Student: The target is an ArsR family transcriptional regulator from Desulfobulbaceae.

Target sequence: MRIYDLVMKDIADILKGLSEEVRLRLLLLLHRHGELCVCELIGALGLPQSTISRHLAYLKHSGWVTGSRRGAWMHYRLAPNPEPLRREILSALAGEAKNRAEVQQDEVNLALYLQNKTNQERCR

Starting minibinder: HEAEEDLIEGVEWLEEQAAGGGGMDIDDLMDYLNALMEDVAEDPTLPRRSRRRMLRRLRRTRRRLRAQ

Here is the predicted structure of the unmutated complex.
């Protein structure tokens, strides 16, 4: 791996992926929970499916997440083998965010979604 | 603020991806486009004129993406 080839434009592009509240909230959920399906992310954030899909596509293009189709549903996770910069940034954001009301509400909503679904209604 | 503003931002963003060739995976763009068409078609708060205009733009964008 040639981490020394990262130029300032690459760093700016990495950070641009984070310049939206919705994308930060999505990343923090994936950081804590590992892999989640799109319907679980919708349930947690309470936003329209297309809004969630748009931001996930952006995060995938910018190298923050990867997706895979499992049955009828897309599942997302943090991209494997991230550049050290991404790992450090996400760790710092997770530490800062843990006490934020918006992040805590997303976690509550996710837990309620998972608790109230039957197996046939879950993406898994 | 409004669901309409969020939807129109998505339409505009998708048009930029189709026109600019920004390197996005075409399958991801098509998945998003299809989800956006559903949300626009089914949103009860959209004025009829806005819904029709957004759907027309999305169909045009879909044709452009399919041609790639």

All structures and binding effects here are model predictions, not experimental findings.

In the first round, do the binder swaps Ala35→Tyr and Asp39→Glu improve recognition of the target?

Tutor: No, predicted recognition worsens, and no reliable pose emerges. On helix 2, Ala35 sits against the target's Gln49 and Ser50, while Asp39 hydrogen-bonds to Ser50. Tyrosine may be too bulky there, though the swaps aren't tested separately.

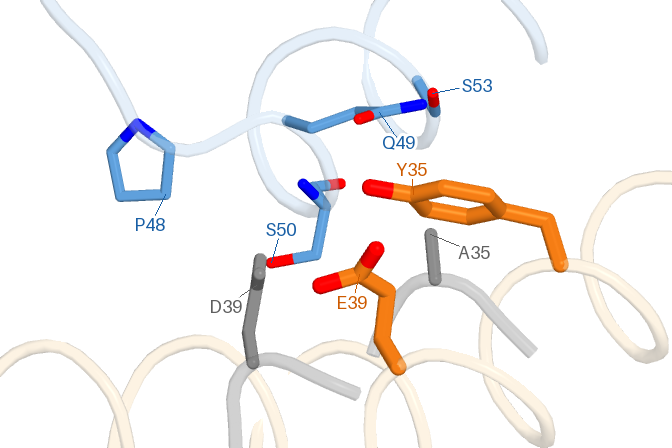
Ala35→Tyr and Asp39→Glu near the target's Gln49 and Ser50, with old side chains gray, new ones orange and target residues blue. Here and below, any dashes link polar atoms that lie close in one sampled model; the discussion ignores those that don't recur across predictions.

Student: Would a variant with Glu2→Gln, Met24→Phe and Leu55→Arg bind weaker or stronger?

Tutor: Stronger, the model predicts, so this becomes the working design. In the binder's loop, Phe24 keeps methionine's contacts with the target's Ala57 and His61 and adds Tyr58. The binder's Asp25 also gains a salt bridge to the target's Lys60. Positions 2 and 55 make no steady contact, so the aromatic ring is the likeliest contributor.

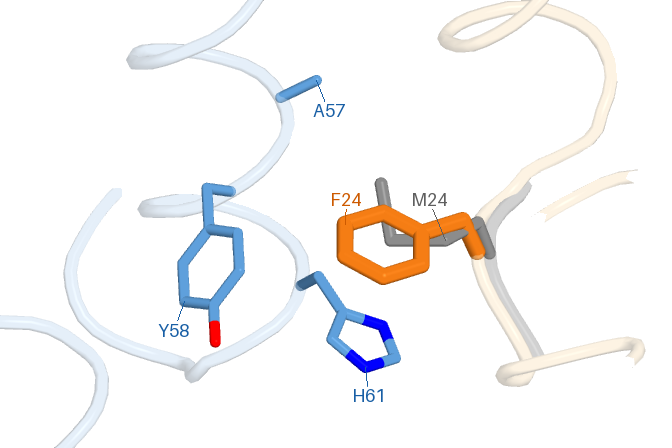
Met24→Phe beside the target's Ala57, Tyr58 and His61.

Student: Do Asp6→Glu and Asp27→Glu weaken or strengthen the grip?

Tutor: They strengthen the predicted grip, and both stay. Neither aspartate makes steady contact, but Glu6 on helix 1 brushes the target's Thr51, and Glu27 on helix 2 forms a salt bridge with its Arg69. The extra reach probably helps.

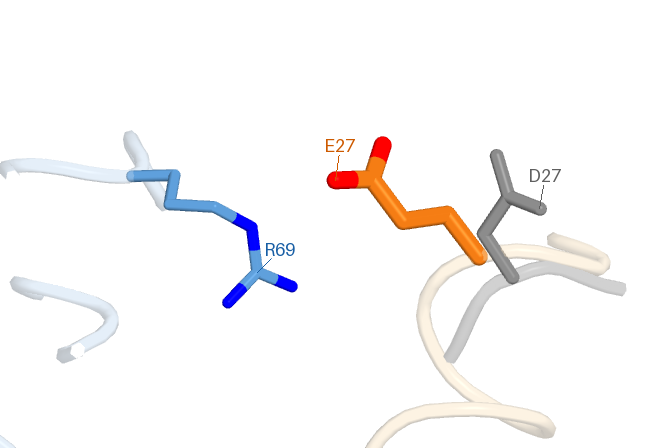
Asp27→Glu near the target's Arg69.

Student: Do Asp25→Phe, Glu27→Tyr and Leu36→Phe improve recognition?

Tutor: No, predicted recognition is far worse, and the pose becomes uncertain. The swaps remove the acids paired with the target's Lys60 and Arg69, and put a ring where leucine rests on its Ser50. Lost charge pairing or crowding could be responsible.

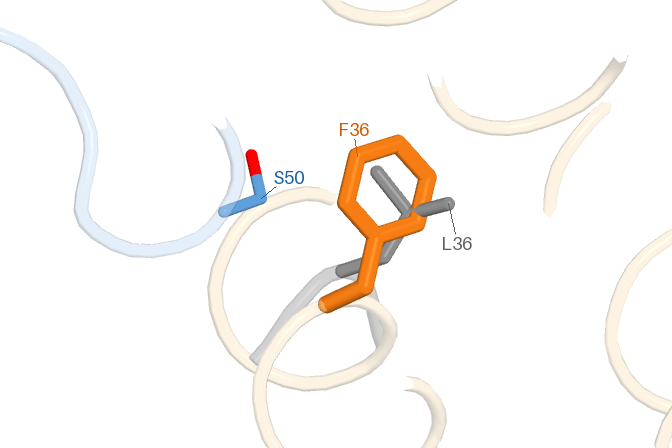
Leu36→Phe beside the target's Ser50.

Student: Would Phe24→Ile with Tyr32→Lys bind weaker or stronger?

Tutor: Much weaker, by prediction, with no dependable pose. Position 24 loses its ring. On helix 2, Tyr32 lies across the target's Ser50, Ser53 and Arg54, so lysine there might be repelled by the arginine.

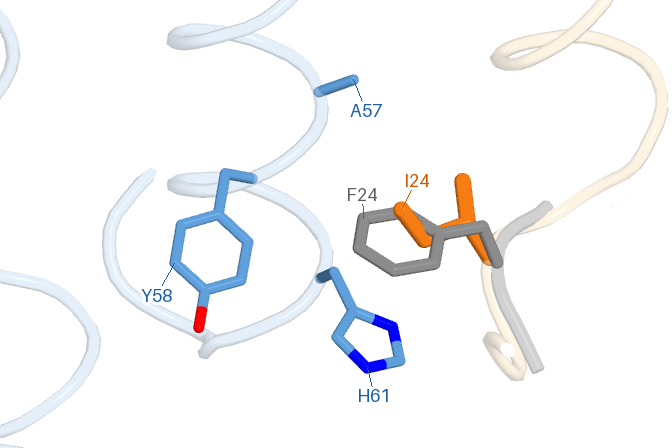
Phe24→Ile laid onto the earlier design's pose, by the target's Ala57, Tyr58 and His61.

Student: What do Phe24→Tyr, Asp25→Ser and Asp28→Glu do to the grip?

Tutor: They greatly weaken it in the model, which can't place the binder confidently. Asp25 and Asp28 both pair with the target's Lys60; one loses its charge and the other lengthens. Position 24 also gains a hydroxyl that may not fit, so the cause is unresolved.

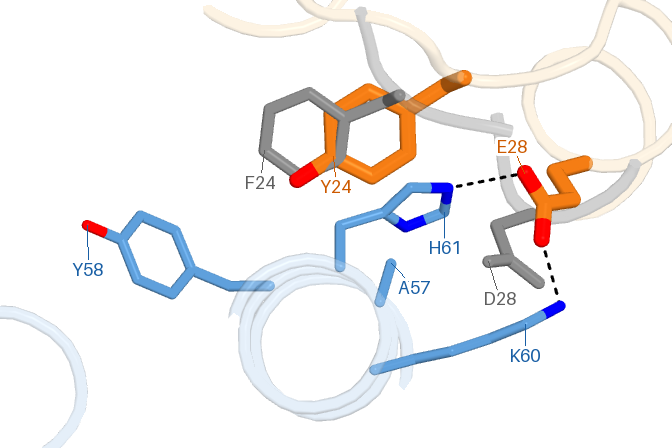
Phe24→Tyr and Asp28→Glu near the target's Ala57, Tyr58, Lys60 and His61.

Student: Does Asp31→Met improve recognition?

Tutor: Yes, predicted recognition improves, and the working design takes it. This helix 2 position trades a salt bridge with the target's Arg69 for packing against Met74, on a target strand. As the only swap, it earns the credit, probably because nonpolar contact is worth more here than an exposed charge pair.

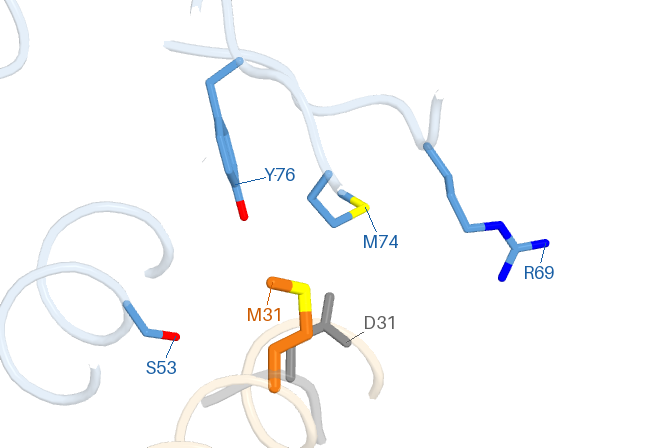
Asp31→Met among the target's Ser53, Arg69, Met74 and Tyr76.

Student: Would Phe24→Ile with Glu27→Asp bind weaker or stronger?

Tutor: Far weaker, the prediction says. Ile24 keeps the target's His61 but loses Ala57 and Tyr58. The binder's Tyr32 also drops a backbone hydrogen bond with the target's Ser53, although Trp13 gains contact with its Arg54. Neither acid at position 27 makes steady contact by now, which points toward the missing ring.

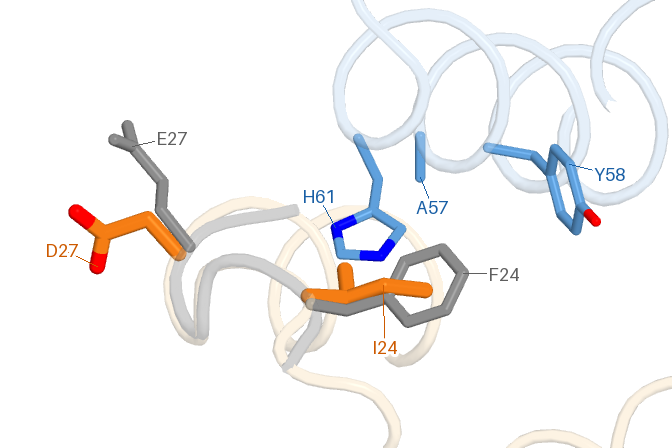
Phe24→Ile and Glu27→Asp, with the target's Ala57, Tyr58 and His61.

Student: Do Gly22→Ala and Asp25→Phe loosen or tighten the grip?

Tutor: They loosen the modelled grip sharply, leaving no trustworthy pose. Gly22 makes a backbone hydrogen bond with the target's His61, perhaps using a loop shape that favors glycine. Phenylalanine also can't replace Asp25's salt bridge to the target's Lys60.

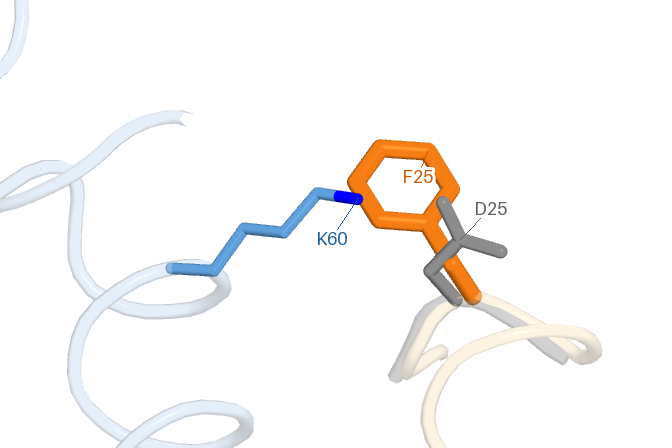
Asp25→Phe near the target's Lys60.

Student: Is recognition better with Asp25→Ser, Ala35→Asn and Leu36→Ile?

Tutor: No, it is predicted to be much worse, without a settled pose. Asp25's charge goes again, while a larger polar residue and a differently branched one may fit poorly against the target's Gln49 and Ser50.

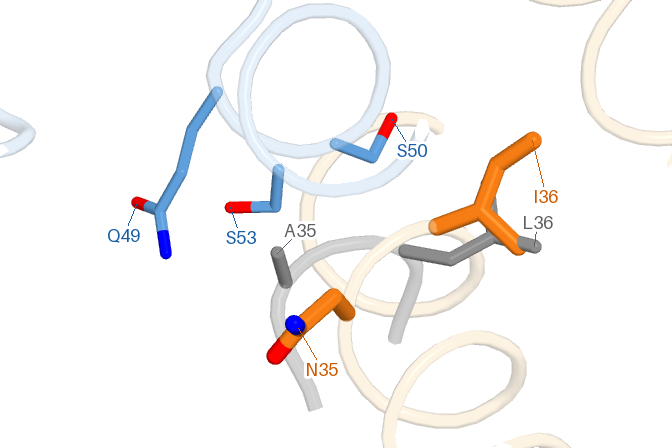
Ala35→Asn and Leu36→Ile by the target's Gln49, Ser50 and Ser53.

Student: Would Glu6→Ile with Gly22→Tyr bind weaker or stronger?

Tutor: Far weaker is the expectation, and the placement is unreliable. In the working design, Glu6 now hydrogen-bonds to the target's Thr51 and pairs with its Arg54. Isoleucine's side chain can do neither, and tyrosine may distort the loop at position 22.

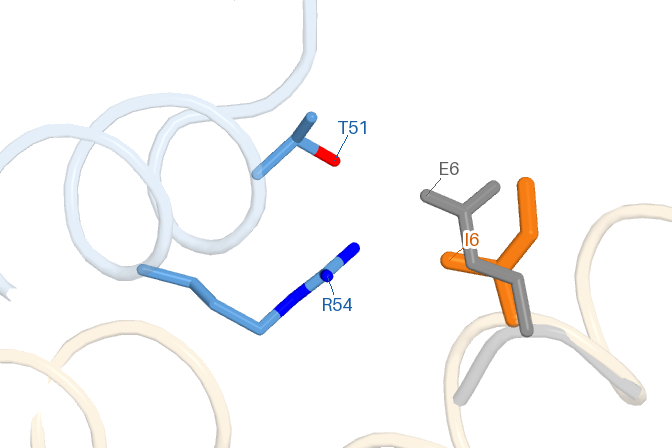
Glu6→Ile laid onto the earlier design's pose, near the target's Thr51 and Arg54.

Student: How do Gln17→Phe and Tyr32→Val affect the grip?

Tutor: They strengthen the computed grip, and both carry forward. Val32 still touches the target's Ser53 and Arg54, but gives up tyrosine's hydrogen bonds and its contact with Ser50. Position 17, on helix 1, makes no steady contact either way. The binder's Trp13 gains packing on the target's Arg54 and Asp39 bonds to its Gln49 backbone, while Phe24 loses the target's Ala57. The smaller valine may let the binder settle differently, but the contacts don't fully explain the gain.

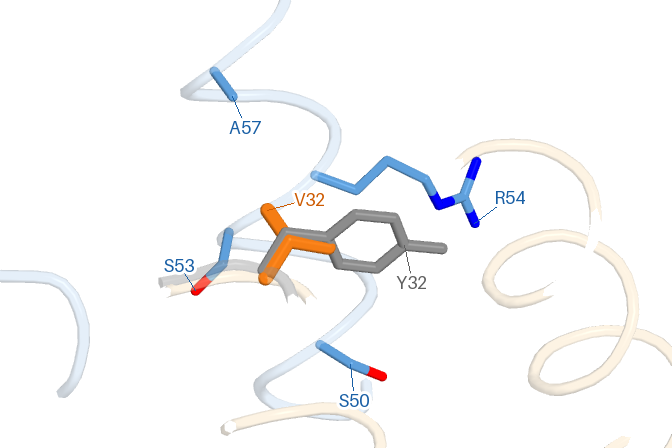
Tyr32→Val against the target's Ser50, Ser53, Arg54 and Ala57.

Student: Do Phe24→Asn and Ala35→Ser improve recognition?

Tutor: No, predicted recognition drops steeply. Asn24 loses the target's Tyr58 and only grazes His61, and Gly22's backbone bond to that histidine disappears. Ser35 keeps alanine's contacts, so the damage probably lies in the loop.

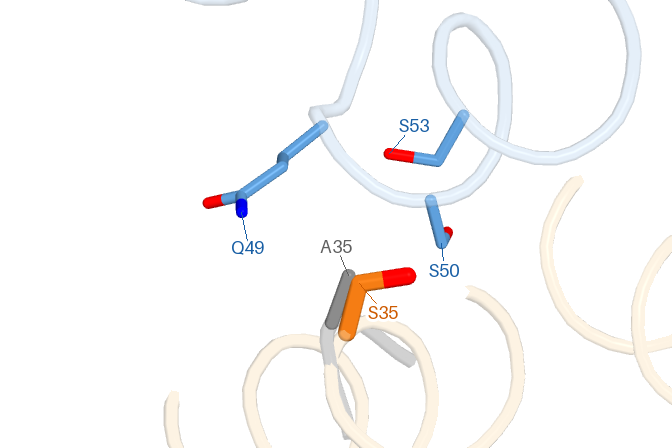
Ala35→Ser by the target's Gln49, Ser50 and Ser53.

Student: Would Phe24→His, Asp28→Leu and Ala35→Ser bind weaker or stronger?

Tutor: Much weaker in the model, with no convincing pose. Histidine is smaller and more polar than phenylalanine, and leucine can't keep Asp28's salt bridge with the target's Lys60. Either could matter, and Ser35's share is unknown.

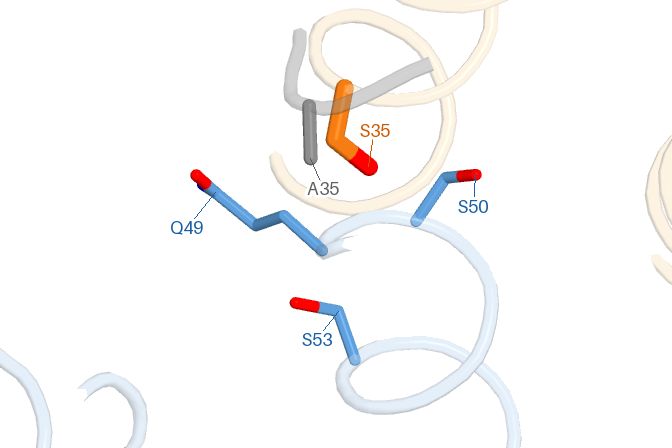
Ala35→Ser with the target's Gln49, Ser50 and Ser53.

Student: Do Trp13→Glu and Glu38→Arg weaken or strengthen the grip?

Tutor: Neither; the predicted grip is essentially unchanged, so the working design stands. On helix 1, Glu13 adds a salt bridge to the target's Arg54 but loses Tyr58, which the binder's Phe17 picks up. On helix 2, Arg38 turns a faint touch on the target's Gln49 into a hydrogen bond. However, Asp39 loses its bond to that residue's backbone, and the binder's Glu9 nears the target's like-charged Glu20. Gains and losses seem to cancel.

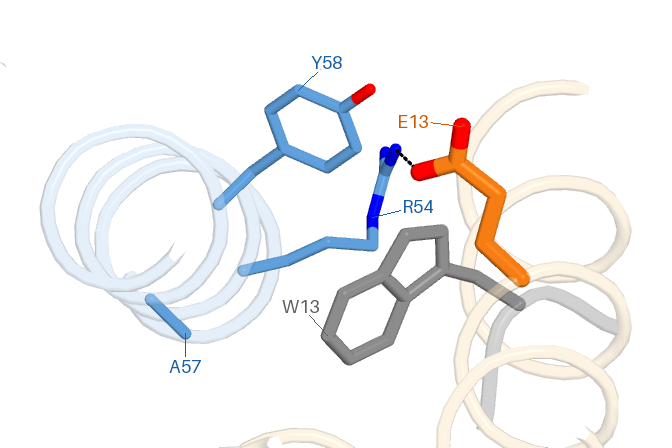
Trp13→Glu near the target's Arg54, Ala57 and Tyr58.

Student: Does Glu38→Arg with Asp39→Glu improve recognition?

Tutor: No, predicted recognition is about the same, and neither is kept. Arg38 again bonds to the target's Gln49, and Glu39 preserves aspartate's hydrogen bonds to Gln49 and Ser50. Small packing gains, including Phe24 on the target's Ala57, bring no clear benefit. Since glutamate is tolerated here, Tyr35 looks the likelier problem in the first round.

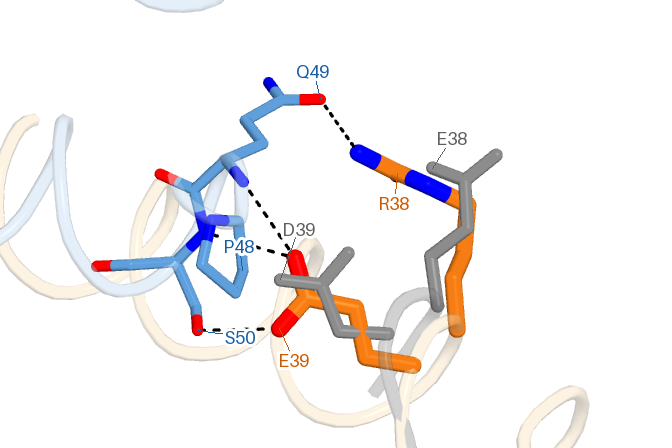
Glu38→Arg and Asp39→Glu by the target's Pro48, Gln49 and Ser50.

Student: Would Glu6→Val, Glu9→Tyr and Asp39→Arg bind weaker or stronger?

Tutor: Far weaker, by prediction, and the pose is in doubt. Helix 1 loses Glu6's bonds to the target's Thr51 and Arg54, plus Glu9's charge near that arginine. At position 39, arginine's side chain can't accept hydrogen bonds from the target's backbone as an acid does. Any of these could contribute.

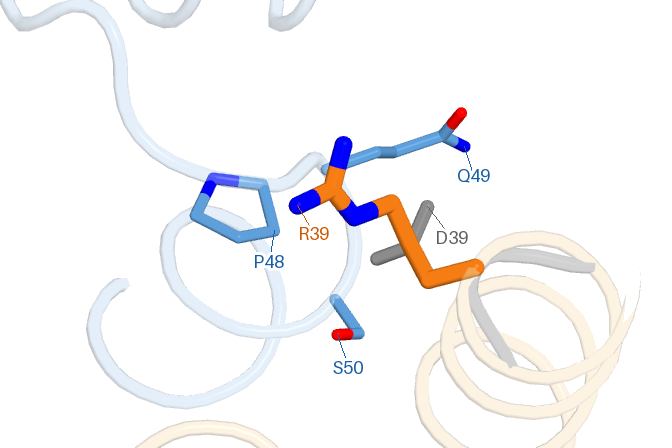
Asp39→Arg laid onto the earlier design's pose, near the target's Pro48, Gln49 and Ser50.

Student: Which design comes out best overall?

Tutor: The one from the round with Gln17→Phe and Tyr32→Val. It also carries Glu2→Gln, Asp6→Glu, Met24→Phe, Asp27→Glu, Asp31→Met and Leu55→Arg. It is predicted to bind far better than the start, with a confidently modelled interface.

Final sequence: HQAEEELIEGVEWLEEFAAGGGGFDIEDLMMVLNALMEDVAEDPTLPRRSRRRMRRRLRRTRRRLRAQ

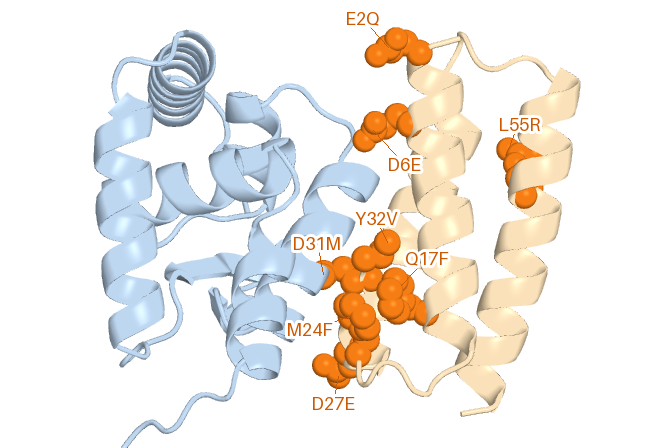
The final complex, with the target pale blue, the binder pale orange and side chains that differ from the start as orange spheres.

Student: What does this target want from a binder?

Tutor: The predictions favor nonpolar packing flanked by acids, mostly along the target helix from Gln49 to His61. For packing, they favor binder Phe24 against the target's Tyr58 and His61, Met31 against Met74, and a compact Val32 against Ser53 and Arg54. Ala35 and Leu36 fit around the target's Ser50, and Gly22 supplies a backbone bond to His61.

The favored acids are binder Glu6 facing the target's Thr51 and Arg54, Asp25 and Asp28 facing Lys60, and either aspartate or glutamate at position 39 facing Gln49 and Ser50. Binder positions 13 and 38 appear more forgiving.

The predictions argue against replacing Phe24 or Gly22, removing those acids, adding bulk at 35 or 36, or placing positive charge at 32 or 39. Those cautions all come from combined swaps, so each is an inference.